Changes to an antibody Fv against a DRTGG domain-containing protein

The target was a DRTGG domain-containing protein from a Spirochaetaceae bacterium: MTVEEIVKIVNGSIVTSTDISHNHAVSYGFASDLMSDVLTVTADQVLLITGLSNAQTVRTAMMSDIHVVLFGRNKKVTAEMRSLAEQNEIVLLSTAYSVFRAAGELYRAGLKPIF

The starting Fv, numbered sequentially along each chain (H: heavy, L: light, target residues unprefixed), was: VH: DVQLQESGPSLVKPSQTLSLTCSVTGDSVSKRLWSWIRKFPGNRLEYMGYVSRAGVKGYNPSLKSRISITRDTSKNQYYLDLNSVTTEDTATYYCANLVRGYWGQGTLVTVSA VL: DIVLTQSPATLSVTPGNSVSLSCRASQSIGNILHWYQQKSHESPRLLIKAASSRASGIPSRFSGSGSGTDFTLSINSVETEDFGMYFCQQLHDLPLTFGGGTKLEIK

The two are predicted to dock like this:
Amino acid sequence: MTVEEIVKIVNGSIVTSTDISHNHAVSYGFASDLMSDVLTVTADQVLLITGLSNAQTVRTAMMSDIHVVLFGRNKKVTAEMRSLAEQNEIVLLSTAYSVFRAAGELYRAGLKPIF
Amino acid sequence: DVQLQESGPSLVKPSQTLSLTCSVTGDSVSKRLWSWIRKFPGNRLEYMGYVSRAGVKGYNPSLKSRISITRDTSKNQYYLDLNSVTTEDTATYYCANLVRGYWGQGTLVTVSA
Amino acid sequence: DIVLTQSPATLSVTPGNSVSLSCRASQSIGNILHWYQQKSHESPRLLIKAASSRASGIPSRFSGSGSGTDFTLSINSVETEDFGMYFCQQLHDLPLTFGGGTKLEIK
């Protein structure tokens, strides 16, 4: 599933200027607001879906080798978050959908669960 | 299975540069964040720094500008350089991926005149 | 830097008894804490992820609890292979930091 497909499915937007490549394609989804749970994720090609929009979420994604993050409910993405993500080749996405709706629509579209 | 192995000199003289290599098998250096950690005599562990999946470096401020972490993705290796060493840099050095719990065996580096 | 303080520094126990090891953080780190075991001449072995999740292959006698600033590693019915060093580590803020360790030794 490409970033373009994700954005279309969740009626979202790209909020970083990171160059998007085939390396940003994802096969798995993981929805959590607990960064301690994110640190337990070891699979490749994971989309993180979260309502927790802060710099720690972006650092946690960096540490866990997650390169696509979707924020629900149009949560604010700060300049600090964008800068950290862009430096680390991470794409940040935003949607008005709740985390549950975004995860559900992506699951129906073929995104696989981790757990 | 993923294996990490440190290599380099076991003895370094004060004021010289300590240089270590981590060789990774079973995973790709280009896909992960990789770290260096050291254990001093007396069992104190210190996080030294990382190189991220995107090649971005982050260093422990306690090491100031003495540290450099680099990688060679074609060799599937990453490296530690620690400049201007003193006897206080005597430690066992580990390469690691802390999120996945991968650690090398460790290599003892003694700094002695 | 986030300081992790482990206590006690040394814990002597007879095999078969249960123990608890403490790790206290200088500021809240949520649940973002790992526990490691290190035996002599071995590399650290990840026991507990994220305060309470056992790593793969870790026996059920090991458990972790706590959040915020106070964390506990519990070992029910200590076995002879459990003796060695135990470290906590936070992944909340950079630089990542480790506790000073607790030595678990035979009484």

All structures and effects on binding here were computed, so they are plausible guesses rather than measurements.

The first trial was H:L33->R + H:V99->D + L:K49->S + L:H92->N. H:L33 had rested on M62 and M63, H:V99 on L39 and M63, and L:K49 on T40, while L:H92 hydrogen-bonded to Q56. Predicted affinity fell sharply, and the Fv could not be placed reliably. Putting charges against the greasy L39, M62 and M63 was the likeliest cause.

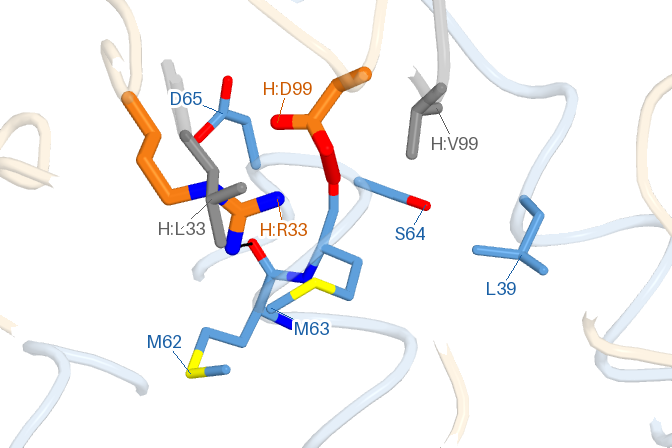
H:L33->R and H:V99->D near L39, M62 and M63, with old side chains gray, new ones orange and target residues blue. Only one of the repeated predictions is pictured each time, with dashes for its possible hydrogen bonds; the text follows the consensus of the predictions, so the two can differ.

Trial 2 made H:R32->Q + H:L33->R + H:A54->S + L:D93->S. Beside H:L33 on the methionines, H:R32 had formed a salt bridge with D44; H:A54 lay against N88 and E89, and L:D93 grazed R59. The variant ranked far lower than the start. With no trustworthy pose to inspect, I could only suspect the charge at H:33 again, or the removal of H:R32.

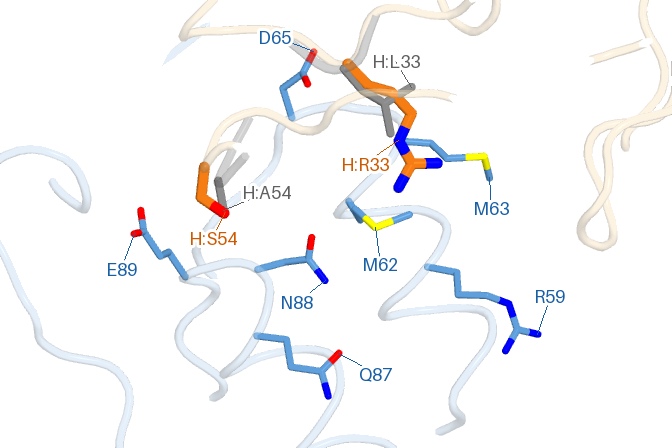
H:L33->R and H:A54->S, laid onto the earlier pose, near M62, M63, N88 and E89.

In trial 3, H:V56->L + H:R100->H replaced a valine that brushed Q87 and N88 and an arginine that held the T42 backbone and paired with D65. Predicted binding was much weaker. The leucine settled against Q87 and N88, and the histidine kept T42 but lost D65, which H:R32 picked up. Losing that pairing may have hurt, though the leucine could have shared the blame.

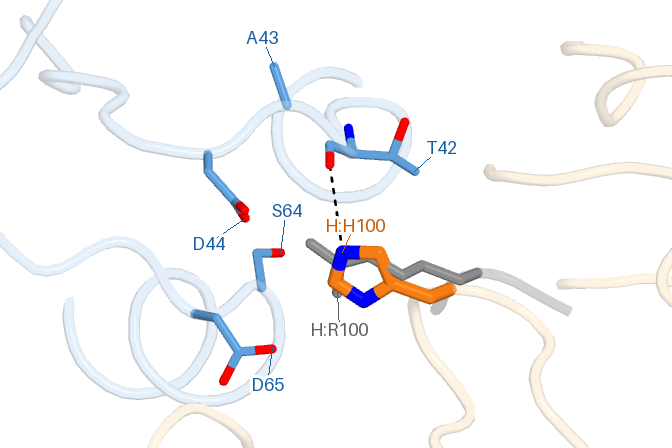
H:R100->H beside T42, D44 and D65.

Trial 4 was H:R32->H + H:Y50->F. The arginine had bridged to D44 and leaned on D65, and the tyrosine touched M62. Predicted affinity fell. Phenylalanine preserved the M62 contact, whereas histidine hydrogen-bonded to D65 without engaging D44, so the missing salt bridge was the probable cost.

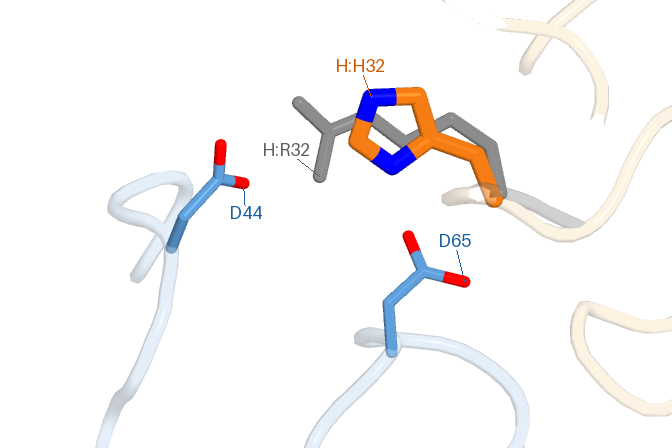
H:R32->H with D44 and D65.

Trial 5 brought L:I32->M + L:H92->F, where isoleucine had sat on S36 and L39 and histidine had hydrogen-bonded to Q56. This ranked higher and replaced the start as the running best. Methionine reached M35 and T60 as well, and phenylalanine lay against Q56, though H:Y50 eased off M62 and L:K49 off T40. The longer, flexible methionine plausibly fitted this helical surface better, but either change could have contributed.

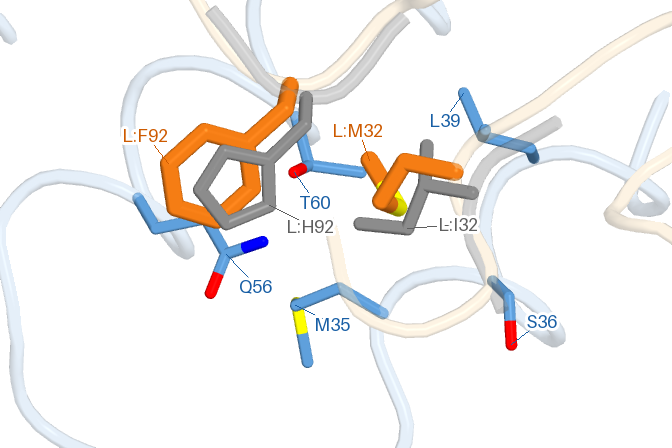
L:I32->M and L:H92->F among M35, S36, L39, Q56 and T60.

Trial 6 combined H:R32->W + H:R53->L + H:V56->I + L:D93->G. In the running best, H:R32 paired with D44 and L:D93 with R59, H:R53 touched H67 and bonded to the E89 backbone, and H:V56 skimmed Q87 and N88. Predicted affinity fell steeply, and no dependable pose emerged. Removing the partners of D44 and R59 together may have been too much.

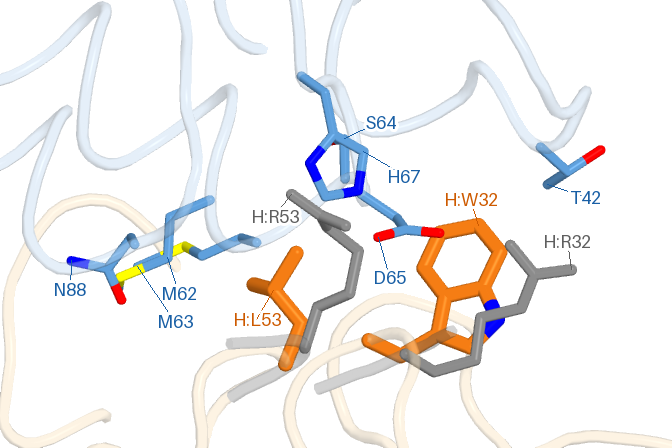
H:R53->L and H:R32->W near D65, H67 and N88.

Next, trial 7 made H:R32->K + H:A54->K + H:R100->Y + L:H34->I. The arginines had engaged D44 and D65, the alanine met N88 and E89, and the histidine just reached L39. It ranked far lower. The Fv shifted: H:K54 and H:R53 took over D44, H:Y100 lay on T40, and H:K32 and L:I34 found no steady partner. H:L33 lost M62 and D65, and H:S52 lost N88. The rearranged positive charges may have drawn the binder out of register.

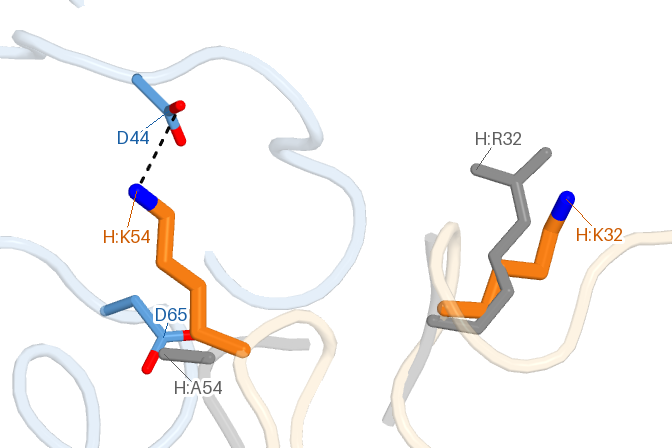
H:A54->K and H:R32->K near D44 and D65, with the old binder laid onto the new pose.

Trial 8, H:R53->S + L:N31->G, shortened the arginine that met H67 and the E89 backbone and an asparagine resting on S36. Predicted binding was stronger, and both changes were carried forward. Serine only grazed D65 and H67, and glycine hardly met S36, so the contacts did not explain the gain.

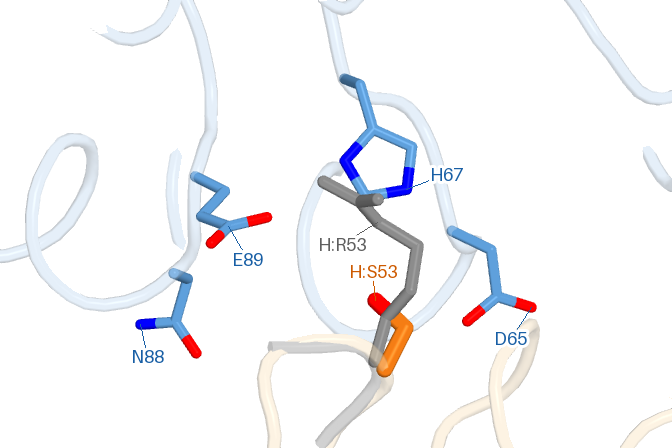
H:R53->S beside D65, H67, N88 and E89.

In trial 9, H:L33->E + L:G31->N altered the leucine on M62 and M63 and the glycine near S36. Predicted affinity fell a long way. Glutamate kept M63 but lost M62 and the backbone hydrogen bond to D65, while asparagine merely brushed S36. Contacts gained elsewhere did not compensate. As with arginine, the methionines seemed to make poor neighbors for a charge.

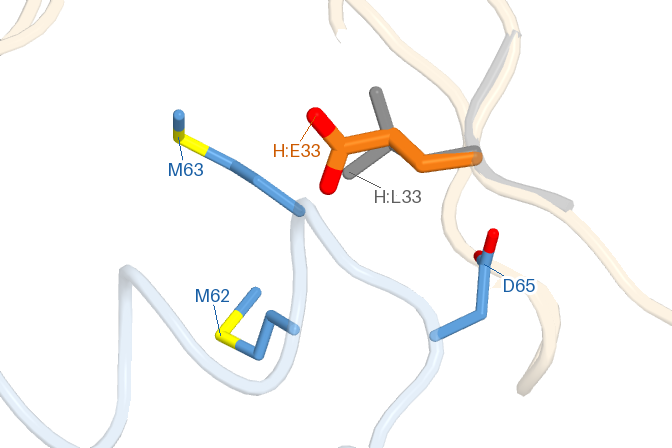
H:L33->E with M62, M63 and D65.

Trial 10 was H:S52->D + L:L91->E. The serine had hydrogen-bonded to N88, and the leucine lay against L39. The design ranked lower. Aspartate gave up the N88 bond, and glutamate sat against L39 and M63, where its carboxylate probably shed water without finding a countercharge.

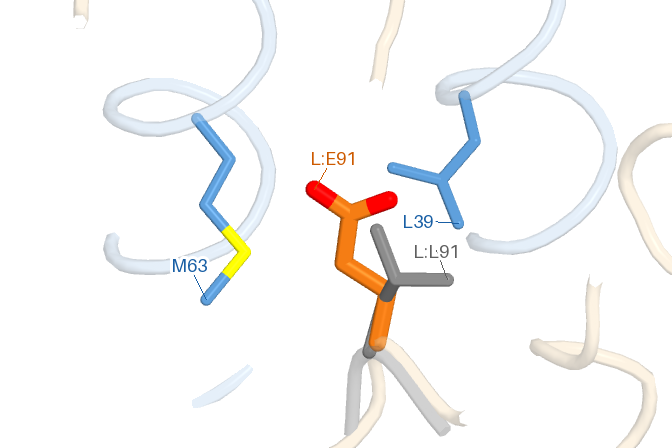
L:L91->E next to L39 and M63.

Trial 11 restored starting residues with L:G31->N + L:M32->I. Glycine had scarcely touched S36, while methionine spanned M35, S36, L39 and T60. Predicted binding was weaker. Asparagine gained a hydrogen bond to S36, but isoleucine fell short of M35 and T60, suggesting that reach mattered at L:32.

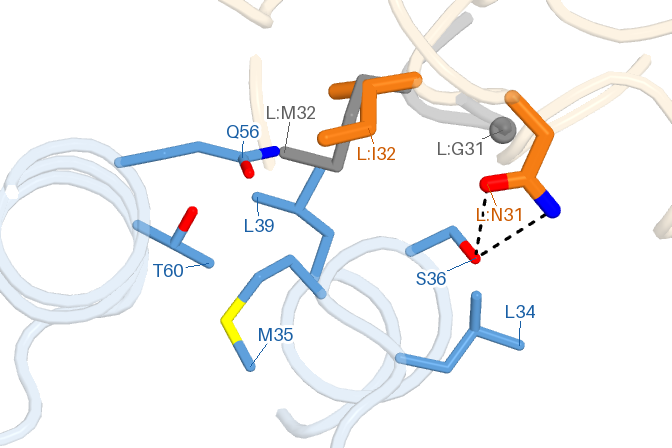
L:M32->I and L:G31->N near M35, S36, L39 and T60.

Trial 12, H:R100->H + L:M32->Y, changed that same methionine and the arginine on T42 and D65. Predicted affinity was about unchanged, and the running best stood. Tyrosine covered the methionine's footprint, added Q56 and hydrogen-bonded to T60. Histidine again lacked the D65 salt bridge, and L:D93 lost its pairing with R59. Perhaps the tyrosine offset these losses, or the histidine cost less than trial 3 had implied.

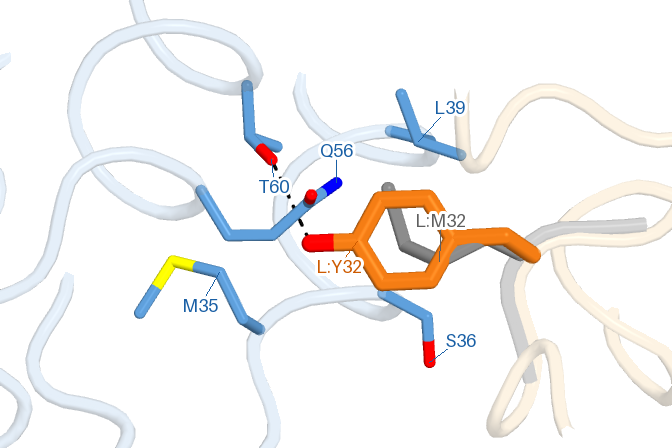
L:M32->Y among M35, S36, L39, Q56 and T60.

For trial 13, H:L33->W + L:F92->Q replaced the leucine on M62 and M63 and the phenylalanine on Q56. It ranked about level and was not kept. Tryptophan preserved the leucine's contacts and glutamine hydrogen-bonded to Q56, while L:M32 slipped off T60. There was apparently room for a large ring at H:33.

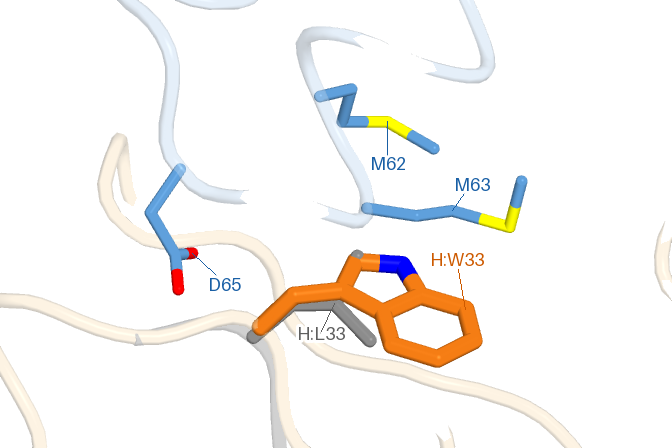
H:L33->W beside M62, M63 and D65.

Trial 14 made H:L33->F + H:V56->T + L:S53->V + L:A55->N. The leucine had lain on the methionines and the valine on N88; the serine skimmed T40, and the alanine had no lasting contact. Predicted affinity rose, making this the running best. Phenylalanine retained the leucine's contacts, threonine touched Q87 and hydrogen-bonded to N88, L:V53 settled on T40, and L:N55 stayed clear. Elsewhere H:R32 added a salt bridge to D65, L:K49 regained T40, and L:L96 met M63. Several small improvements in fit may have added up, with none separable from the rest.

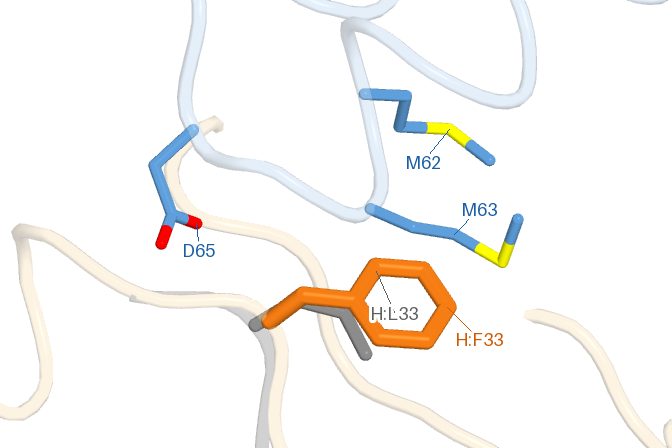
H:L33->F beside M62, M63 and D65.

Trial 15 was H:R32->V + H:Y50->F. The arginine now paired with both D44 and D65, and the tyrosine only grazed M62. Predicted binding came out weaker. Valine touched D65 without any salt bridge, H:R100 let go of T42, and phenylalanine behaved like the tyrosine. As in trial 4, the lost charge seemed the likelier cause, although both trials also removed the tyrosine hydroxyl.

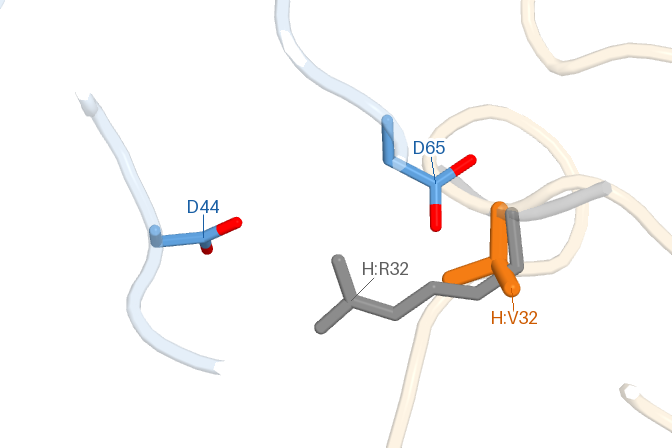
H:R32->V with D44 and D65.

In trial 16, H:S52->T + H:S53->Y replaced the serine bonded to N88 and the one brushing H67. The ranking hardly moved, and neither change was kept. Threonine traded the N88 bond for contact with M62, while tyrosine lay on H67 and bonded to the backbone of N88 and E89. Gain and loss may have cancelled.

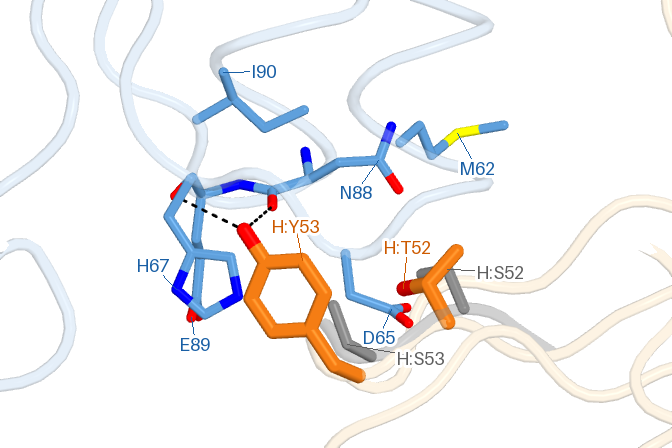
H:S53->Y and H:S52->T near M62, H67, N88 and E89.

The best design overall came from trial 14. It ranked far higher than the start, had a confidently predicted interface, and carried H:L33->F + H:R53->S + H:V56->T + L:N31->G + L:I32->M + L:S53->V + L:A55->N + L:H92->F.

Its sequence was: VH: DVQLQESGPSLVKPSQTLSLTCSVTGDSVSKRFWSWIRKFPGNRLEYMGYVSSAGTKGYNPSLKSRISITRDTSKNQYYLDLNSVTTEDTATYYCANLVRGYWGQGTLVTVSA VL: DIVLTQSPATLSVTPGNSVSLSCRASQSIGGMLHWYQQKSHESPRLLIKAASVRNSGIPSRFSGSGSGTDFTLSINSVETEDFGMYFCQQLFDLPLTFGGGTKLEIK

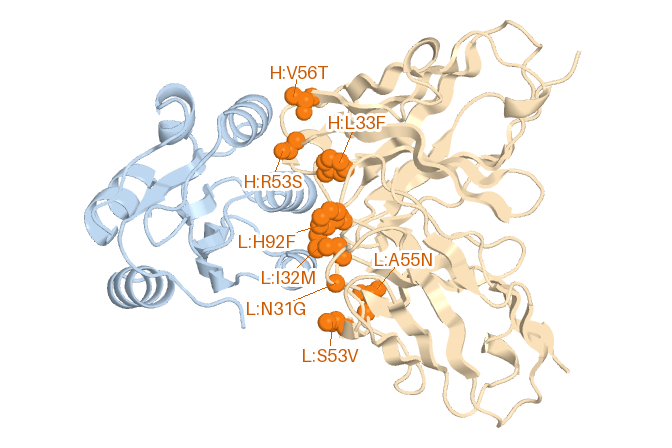
The whole final complex, with the target pale blue, the binder pale orange and side chains that differ from the start as orange spheres.

The predictions favored a hydrophobic center over the target's L39, M62 and M63, supplied by leucine or an aromatic ring at H:33 together with H:V99, L:L91 and L:L96. Beside it they favored a side chain at L:32, such as methionine or tyrosine, long enough to reach M35 and T60. Around the rim, the preferred design set H:R32 and H:R100 against the acidic D44 and D65, L:D93 against R59, and small hydroxyl residues at H:52 and H:56 against N88. H:53 and L:92 appeared more permissive.

The main things to avoid were a charge at H:33, H:99 or L:91 and the replacement of H:R32, since every such variant ranked lower. Because the changes always came in groups, these preferences remained inferences about each position.